# Side-chain edits in a minibinder for a Prunus ubiquitin-like domain

The starting design is an 89-residue minibinder modelled against a ubiquitin-like domain-containing protein from Prunus. Every structure and binding effect here comes from computation, not measurement.

Target sequence: MGVGRRVPVGAQRNMLGVPKRPTRILLLVKDPWENFIVFRIKRSTQLKKLLIAYCDKKSVELDNMRFVHNGRLVRPNLTPDEHEMESGDVIYAFPVLLG

Starting design: GPSKADRLAVVVKLESGYSRAQARRIGIAKALEFDPDLVIEMVIVRPHDPKRENVLIAVVAALRKDAPDTEKEDVEIVETKTYTLPPLQ

Co-folded model of the target and the binder:
């Protein structure tokens, strides 16, 4: 009884009846040209793995990009949990502009 | 033999005139039209662009019924299929 009345589709429960948080979440990375890449990532994996995968797919350099979630820069050494990300959240990807 | 074993994101851009509830239903319908064996994991509806709030995007995350769970990868890119619906008349 620790969780509200709604259970997400496919959610599992722990022994207290609370919906078990999935190990992985979906994050969407949106570029300035309105394209999405959808990633599935462990909540415990450092975001830099996602950012590197994004940059490899887009054939861009990580150092030339900035990523924003909820108006804050994404810190690559943090995990989705540490960034308080939820499944379905959007990360905005921008090229770095110097001057 | 092996079946199609992939996760899929079906993305539907809906021009003006659609409600969020309509966008959700259309997103699910397009996903199941593409592959009726999909298991819908999540549906997200949001404005396509903050400056154009009357254009919605529905993102439907789904798993093919026979897909093995790809639990060995820390990060994976999910395949997408995109549709655009014209404005309601």

The binder lays its fourth strand alongside a target strand, with backbone hydrogen bonds from binder Asp74, Glu76 and Val78 to target Lys42, Arg40 and Val38. Binder Val75 rests against target Ile41, Lys49 and Leu50, and binder Ile77 against target Ile37, Phe39 and Lys57. The binder's other strands cover target Phe36, Val38, Ser87 and Gly88, while its loops reach charged residues including target Arg24 and Glu34.

Each trial makes one edit to the best binder so far, called the parent.

Trial 1. Q: With arginine 7 changed to lysine, would the binder hold the target more firmly? A: No, less firmly, by prediction. Both side chains lie against target Arg40 and put a positive charge beside its own. The contacts look alike and do not explain the drop.

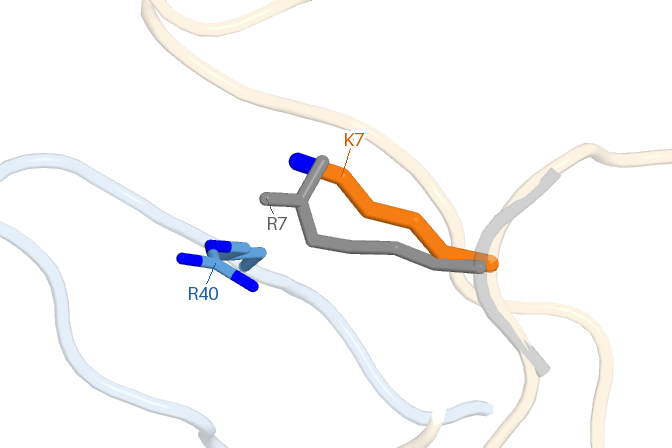
Arginine 7 to lysine beside target Arg40, with the old side chain gray, the new one orange and target residues blue. The close-ups each come from a single predicted structure, whose polar contacts are dashed; the text counts only contacts that most of the models share.

Trial 2. Q: Would you expect alanine 9 to glutamine to loosen the binder's hold? A: Yes, the predicted hold is far looser. This first-strand position touches target Val38 before and after. Glutamine is longer and polar, and probably fits badly where a lone methyl group meets a greasy surface.

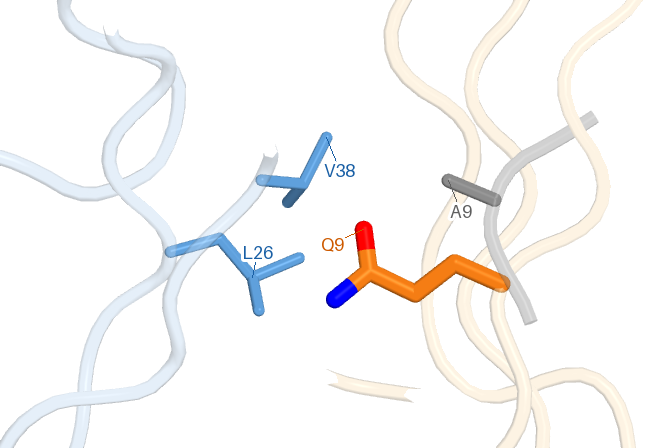
Alanine 9 to glutamine, with target Leu26 and Val38.

Trial 3. Q: How does glutamate 71 to glycine fare against the parent? A: About equally in the model, so the parent stays. This binder loop gives up salt bridges to target Arg24 and Arg40, but its backbone hydrogen-bonds to both, and binder Lys72 adds a backbone bond to target Arg24. The new bonds may offset the loss.

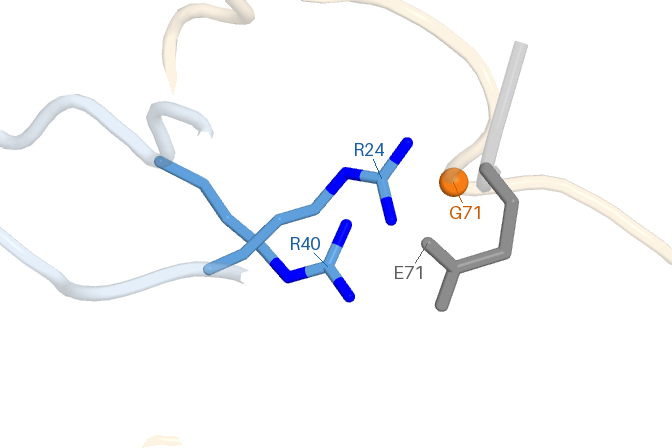
Glutamate 71 to glycine, with target Arg24 and Arg40.

Trial 4. Q: Is aspartate 74 to alanine worth making? A: Probably not; binding is predicted to fall. In the loop just before the fourth strand, alanine keeps the backbone bond to target Lys42 and the contact with target Thr45. It cannot form aspartate's salt bridges to target Lys42 and Lys49, and apparently offers nothing in exchange.

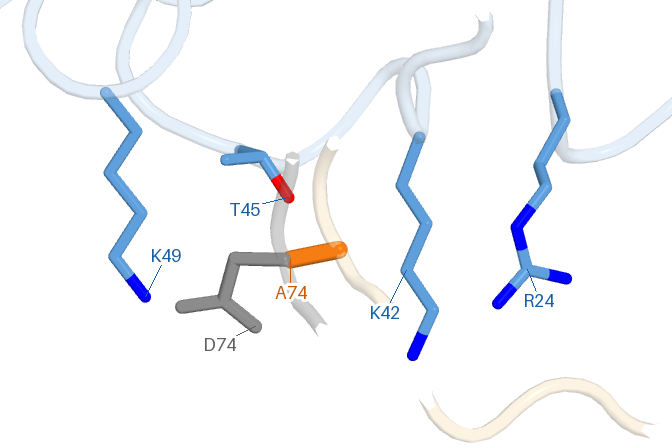
Aspartate 74 to alanine, with target Arg24, Lys42, Thr45 and Lys49.

Trial 5. Q: Would changing alanine 9 to isoleucine give a firmer grip? A: No, the computed grip is weaker. Isoleucine reaches target Leu26 as well as Val38, but binder Ile57 comes away from target Phe36. Even hydrophobic bulk here may keep the neighbouring strands from settling.

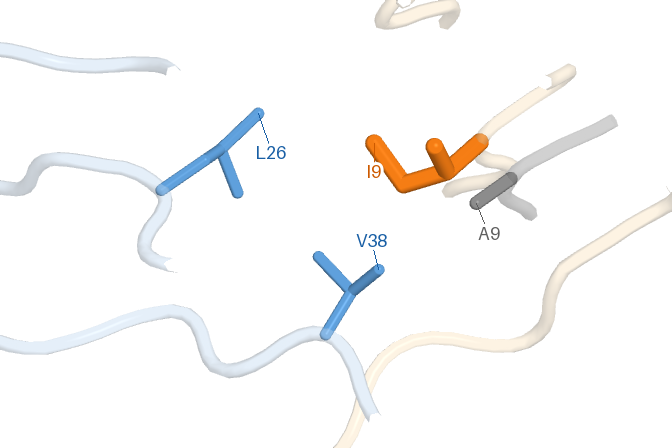
Alanine 9 to isoleucine, with target Leu26 and Val38.

Trial 6. Q: Should aspartate 74 to leucine loosen the hold? A: Yes, it loosens in the model. Leucine leans on target Lys49 but loses both salt bridges, the backbone bond to target Lys42 and the contact with target Thr45. Farther off, binder His48 loses contacts with target Lys30 and Glu34. The new packing seems too little compensation.

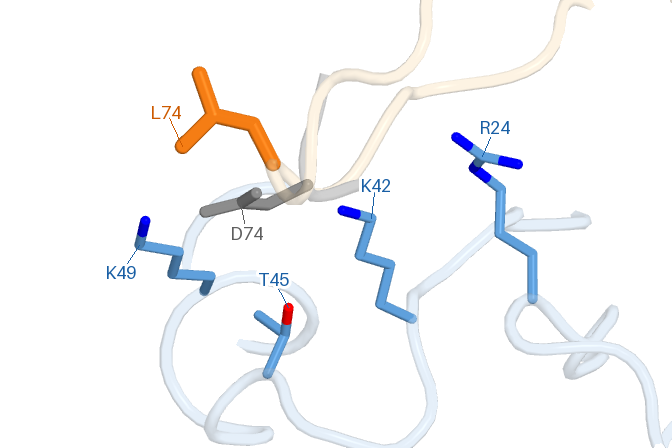
Aspartate 74 to leucine, with target Arg24, Lys42, Thr45 and Lys49.

Trial 7. Q: How does glutamate 76 to valine compare with the parent? A: It is predicted to fare better, and becomes the new parent. The backbone bond to target Arg40 survives, while the salt bridge and packing with that residue go. Binder Asp49 also no longer sits near the like charge of target Glu34. That relief may help, as may valine's preference for strands, though the contacts alone do not settle it.

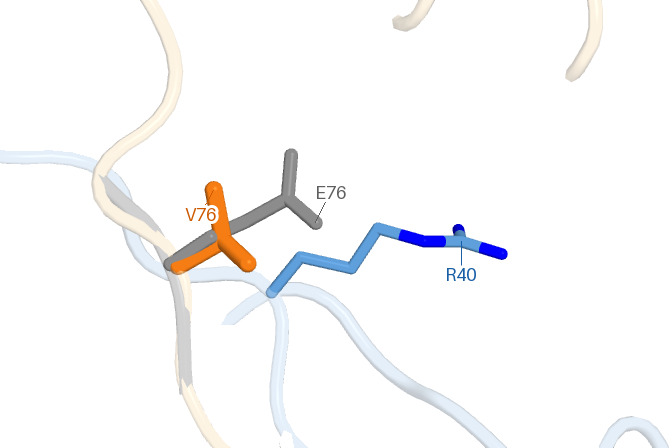
Glutamate 76 to valine, with target Arg40.

Trial 8. Q: What about valine 78 to isoleucine: worth it? A: Not for binding; little change is expected, and the parent stays. Isoleucine keeps the backbone bond to target Val38 but no longer touches target Phe39. Binder Thr70 and Thr80 gain hydrogen bonds while packing is lost elsewhere, plausibly an even trade.

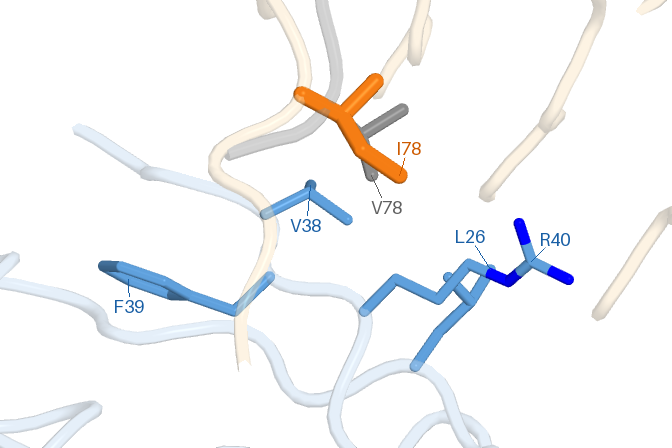
Valine 78 to isoleucine, with target Leu26, Val38, Phe39 and Arg40.

Trial 9. Q: With histidine 48 changed to lysine, would the binder hold on more firmly? A: No, a weaker hold is predicted. In this parent the loop histidine only grazes the target. Lysine forms a salt bridge with target Glu34, but binder Lys13 loses its own bridge to that residue, so the newcomer may simply displace an existing partner.

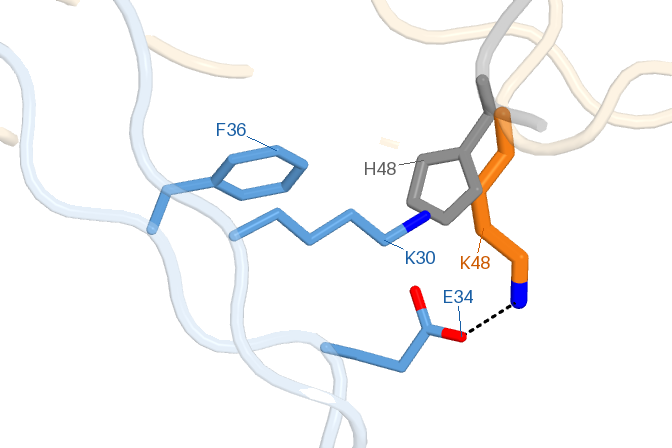
Histidine 48 to lysine, with target Lys30, Glu34 and Phe36.

Trial 10. Q: Would you expect valine 78 to tyrosine to weaken the grip? A: No, it tightens the modelled grip and is carried forward. Tyrosine keeps the backbone bond and the packing against target Val38, Phe39 and Arg40, and extends to target Leu26. Binder Val11 and Ala61 now meet target Leu28 and Leu26, respectively. Some contacts elsewhere lapse, but broader coverage of this hydrophobic patch probably outweighs them.

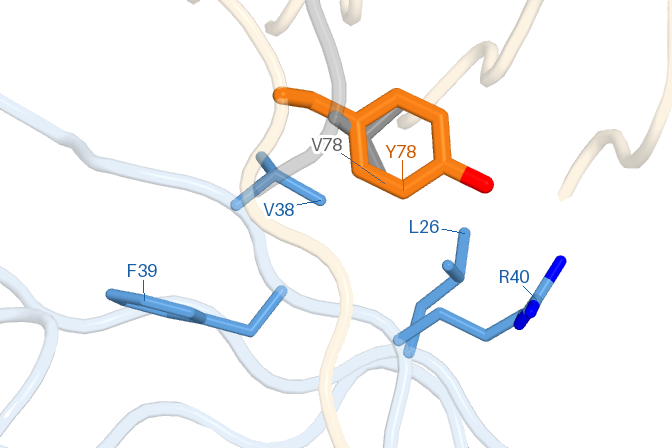
Valine 78 to tyrosine, with target Leu26, Val38, Phe39 and Arg40.

Trial 11. Q: How does the arginine 46 to serine variant fare? A: Far worse, by prediction. Arginine reaches from the second strand to target Gly88, whereas serine finds no lasting contact and the binder sits in a different orientation. The long side chain may help fix the binder's placement.

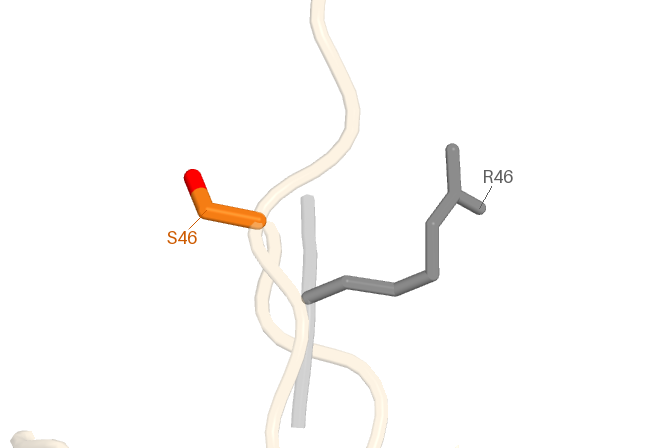
Arginine 46 to serine, with the old binder overlaid on the new pose.

Trial 12. Q: Is threonine 70 to tyrosine worthwhile? A: Probably not; predicted binding falls. This loop threonine hydrogen-bonds to target Arg40 through both backbone and side chain, while tyrosine merely rests against it. The binder shifts, gaining contacts around target Ser87 but losing others, including binder Ile44 on target Gly88. The ring may be too bulky for the original arrangement.

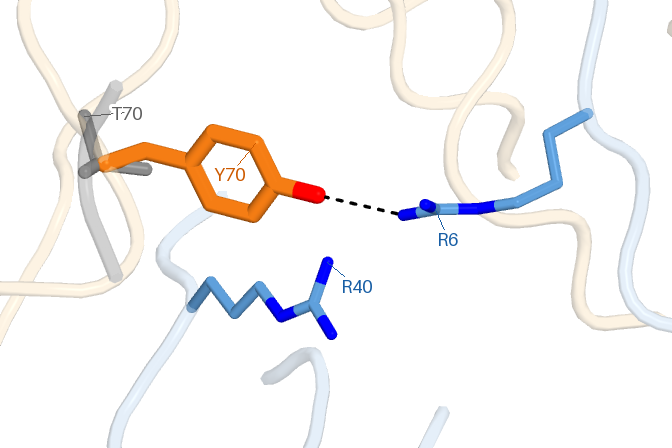
Threonine 70 to tyrosine, with target Arg6 and Arg40.

Trial 13. Q: Would glutamate 73 to lysine make the hold firmer? A: No, the computed hold is about as firm as before, and the edit is not kept. Either loop side chain only brushes target Arg40 and Lys42, which may be why reversing the charge matters so little.

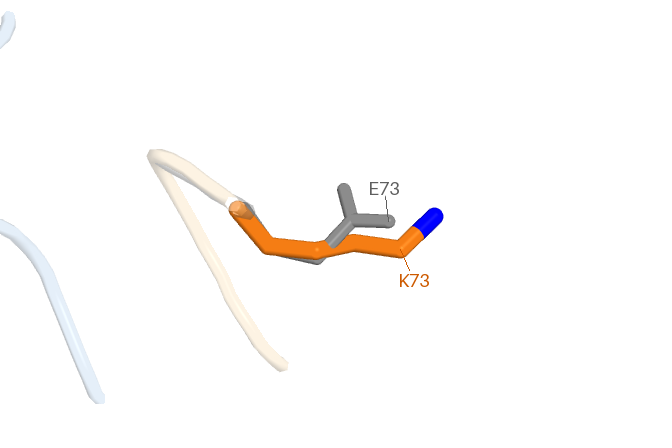
Glutamate 73 to lysine in the binder.

Trial 14. Q: Is alanine 9 to valine likely to loosen the hold? A: Yes, the model has it loosening. Valine still touches target Val38, but binder Val11 and Val59 leave target Leu28, and binder Thr80 leaves target Phe36. As with glutamine and isoleucine, a larger residue seems to prop the surfaces apart.

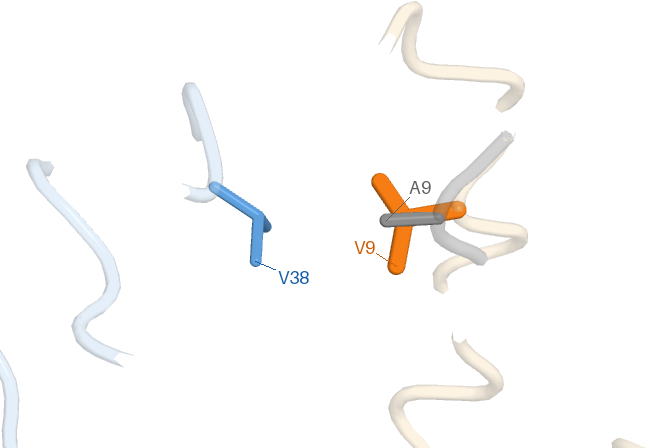
Alanine 9 to valine, with target Val38.

Trial 15. Q: How does aspartate 74 to tyrosine measure up to the parent? A: About equally, by prediction, so aspartate stays. Tyrosine loses the salt bridges and backbone bond but lies against target Thr45 and Lys49; binder Ile57 also leaves target Phe36. The broad ring may repay the losses in a way that alanine and leucine, tried on an earlier parent, do not.

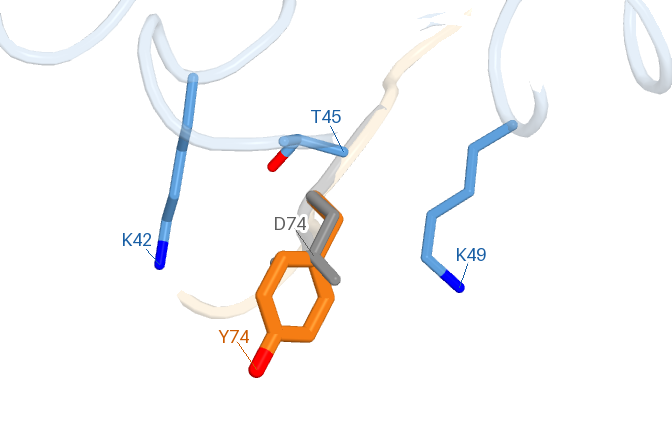
Aspartate 74 to tyrosine, with target Lys42, Thr45 and Lys49.

Trial 16. Q: Would glutamate 71 to aspartate pay off? A: Not for binding; no real change is expected, and the parent stands. The backbone bond to target Arg24 gives way to glancing contact. Together with the glycine result, this suggests that the position contributes little.

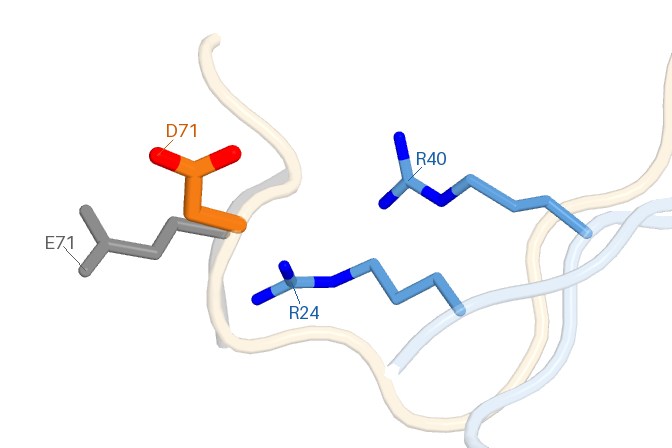
Glutamate 71 to aspartate, with target Arg24 and Arg40.

Trial 17. Q: With methionine 42 changed to glutamate, would the binder grip more firmly? A: Yes, more firmly in the model, and this becomes the parent. On the second strand, glutamate preserves methionine's packing against target Leu26 and adds a hydrogen bond to target Ser87. Its carbon stem and polar tip appear to suit this border of the hydrophobic patch, although binder Thr70 and Val76 each lose a contact with target Arg40.

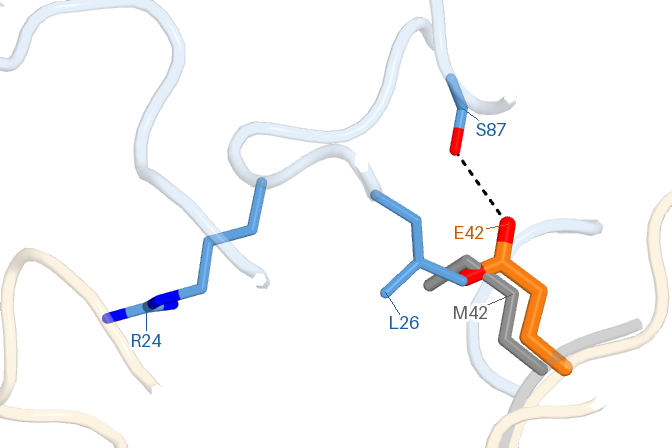
Methionine 42 to glutamate, with target Arg24, Leu26 and Ser87.

Trial 18. Q: Would you expect histidine 48 to aspartate to loosen the hold? A: No, the predicted hold is about the same, and histidine stays. In this parent it hydrogen-bonds to target Lys30 and Glu34. Aspartate swaps those bonds for a salt bridge to target Lys30, apparently of similar value.

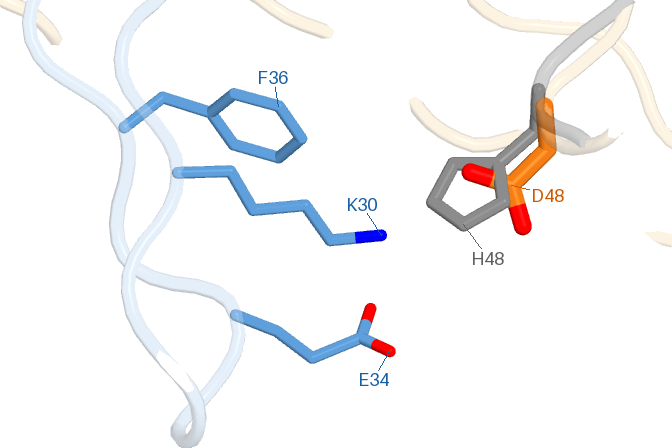
Histidine 48 to aspartate, with target Lys30, Glu34 and Phe36.

Trial 19. Q: How does tyrosine 78 to asparagine fare against the parent? A: Worse, by prediction. Asparagine retains the backbone bond and packing with target Val38 but lets go of target Leu26, Phe39 and Arg40. Binder Ile77 and Thr80 also lose touch with target Ile37. A small polar side chain seems unable to cover the surface that the ring does.

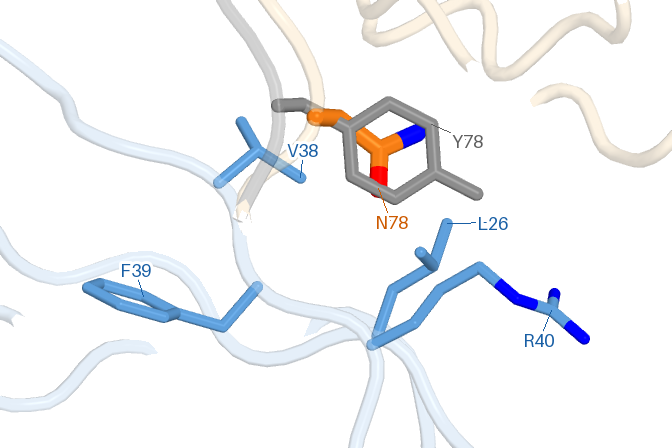
Tyrosine 78 to asparagine, with target Leu26, Val38, Phe39 and Arg40.

The best design overall comes from trial 17 and carries glutamate 76 to valine, valine 78 to tyrosine and methionine 42 to glutamate. It is predicted to bind far better than the start, and its interface is modelled with confidence.

Final design: GPSKADRLAVVVKLESGYSRAQARRIGIAKALEFDPDLVIEEVIVRPHDPKRENVLIAVVAALRKDAPDTEKEDVVIYETKTYTLPPLQ

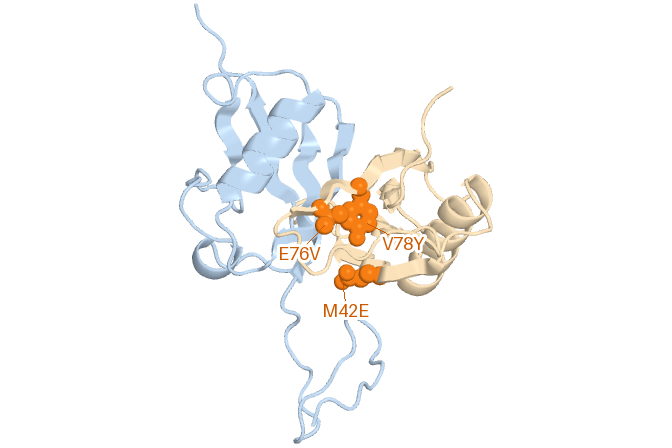
The final complex, with the target pale blue, the binder pale orange and the side chains that differ from the start as orange spheres.

The predictions favor a binder that pairs its backbone with target Val38, Arg40 and Lys42 and lines that edge with hydrophobic side chains: binder Val75, Val76, Ile77 and Tyr78. At position 78, an aromatic ring reaching target Leu26 does best among the residues tried. At 76, valine outranks glutamate despite giving up a salt bridge.

Across the binder's sheet, the models prefer a tiny Ala9 against target Val38, which seems to let binder Val11, Ile57 and Val59 settle onto the patch around target Leu28 and Phe36. At the rim they favor binder Glu42, which both packs and hydrogen-bonds, and the long Arg46 reaching target Gly88. In the binder's loops, they favor threonine over tyrosine at 70, aspartate or tyrosine at 74, and histidine or aspartate at 48. Positions 71 and 73 tolerate the edits tried.

The predictions argue against anything bulkier at binder position 9, serine at 46, asparagine at 78, alanine or leucine at 74, and lysine at 7 or 48. On this target, they reward a close fit over the hydrophobic face more reliably than an extra salt bridge.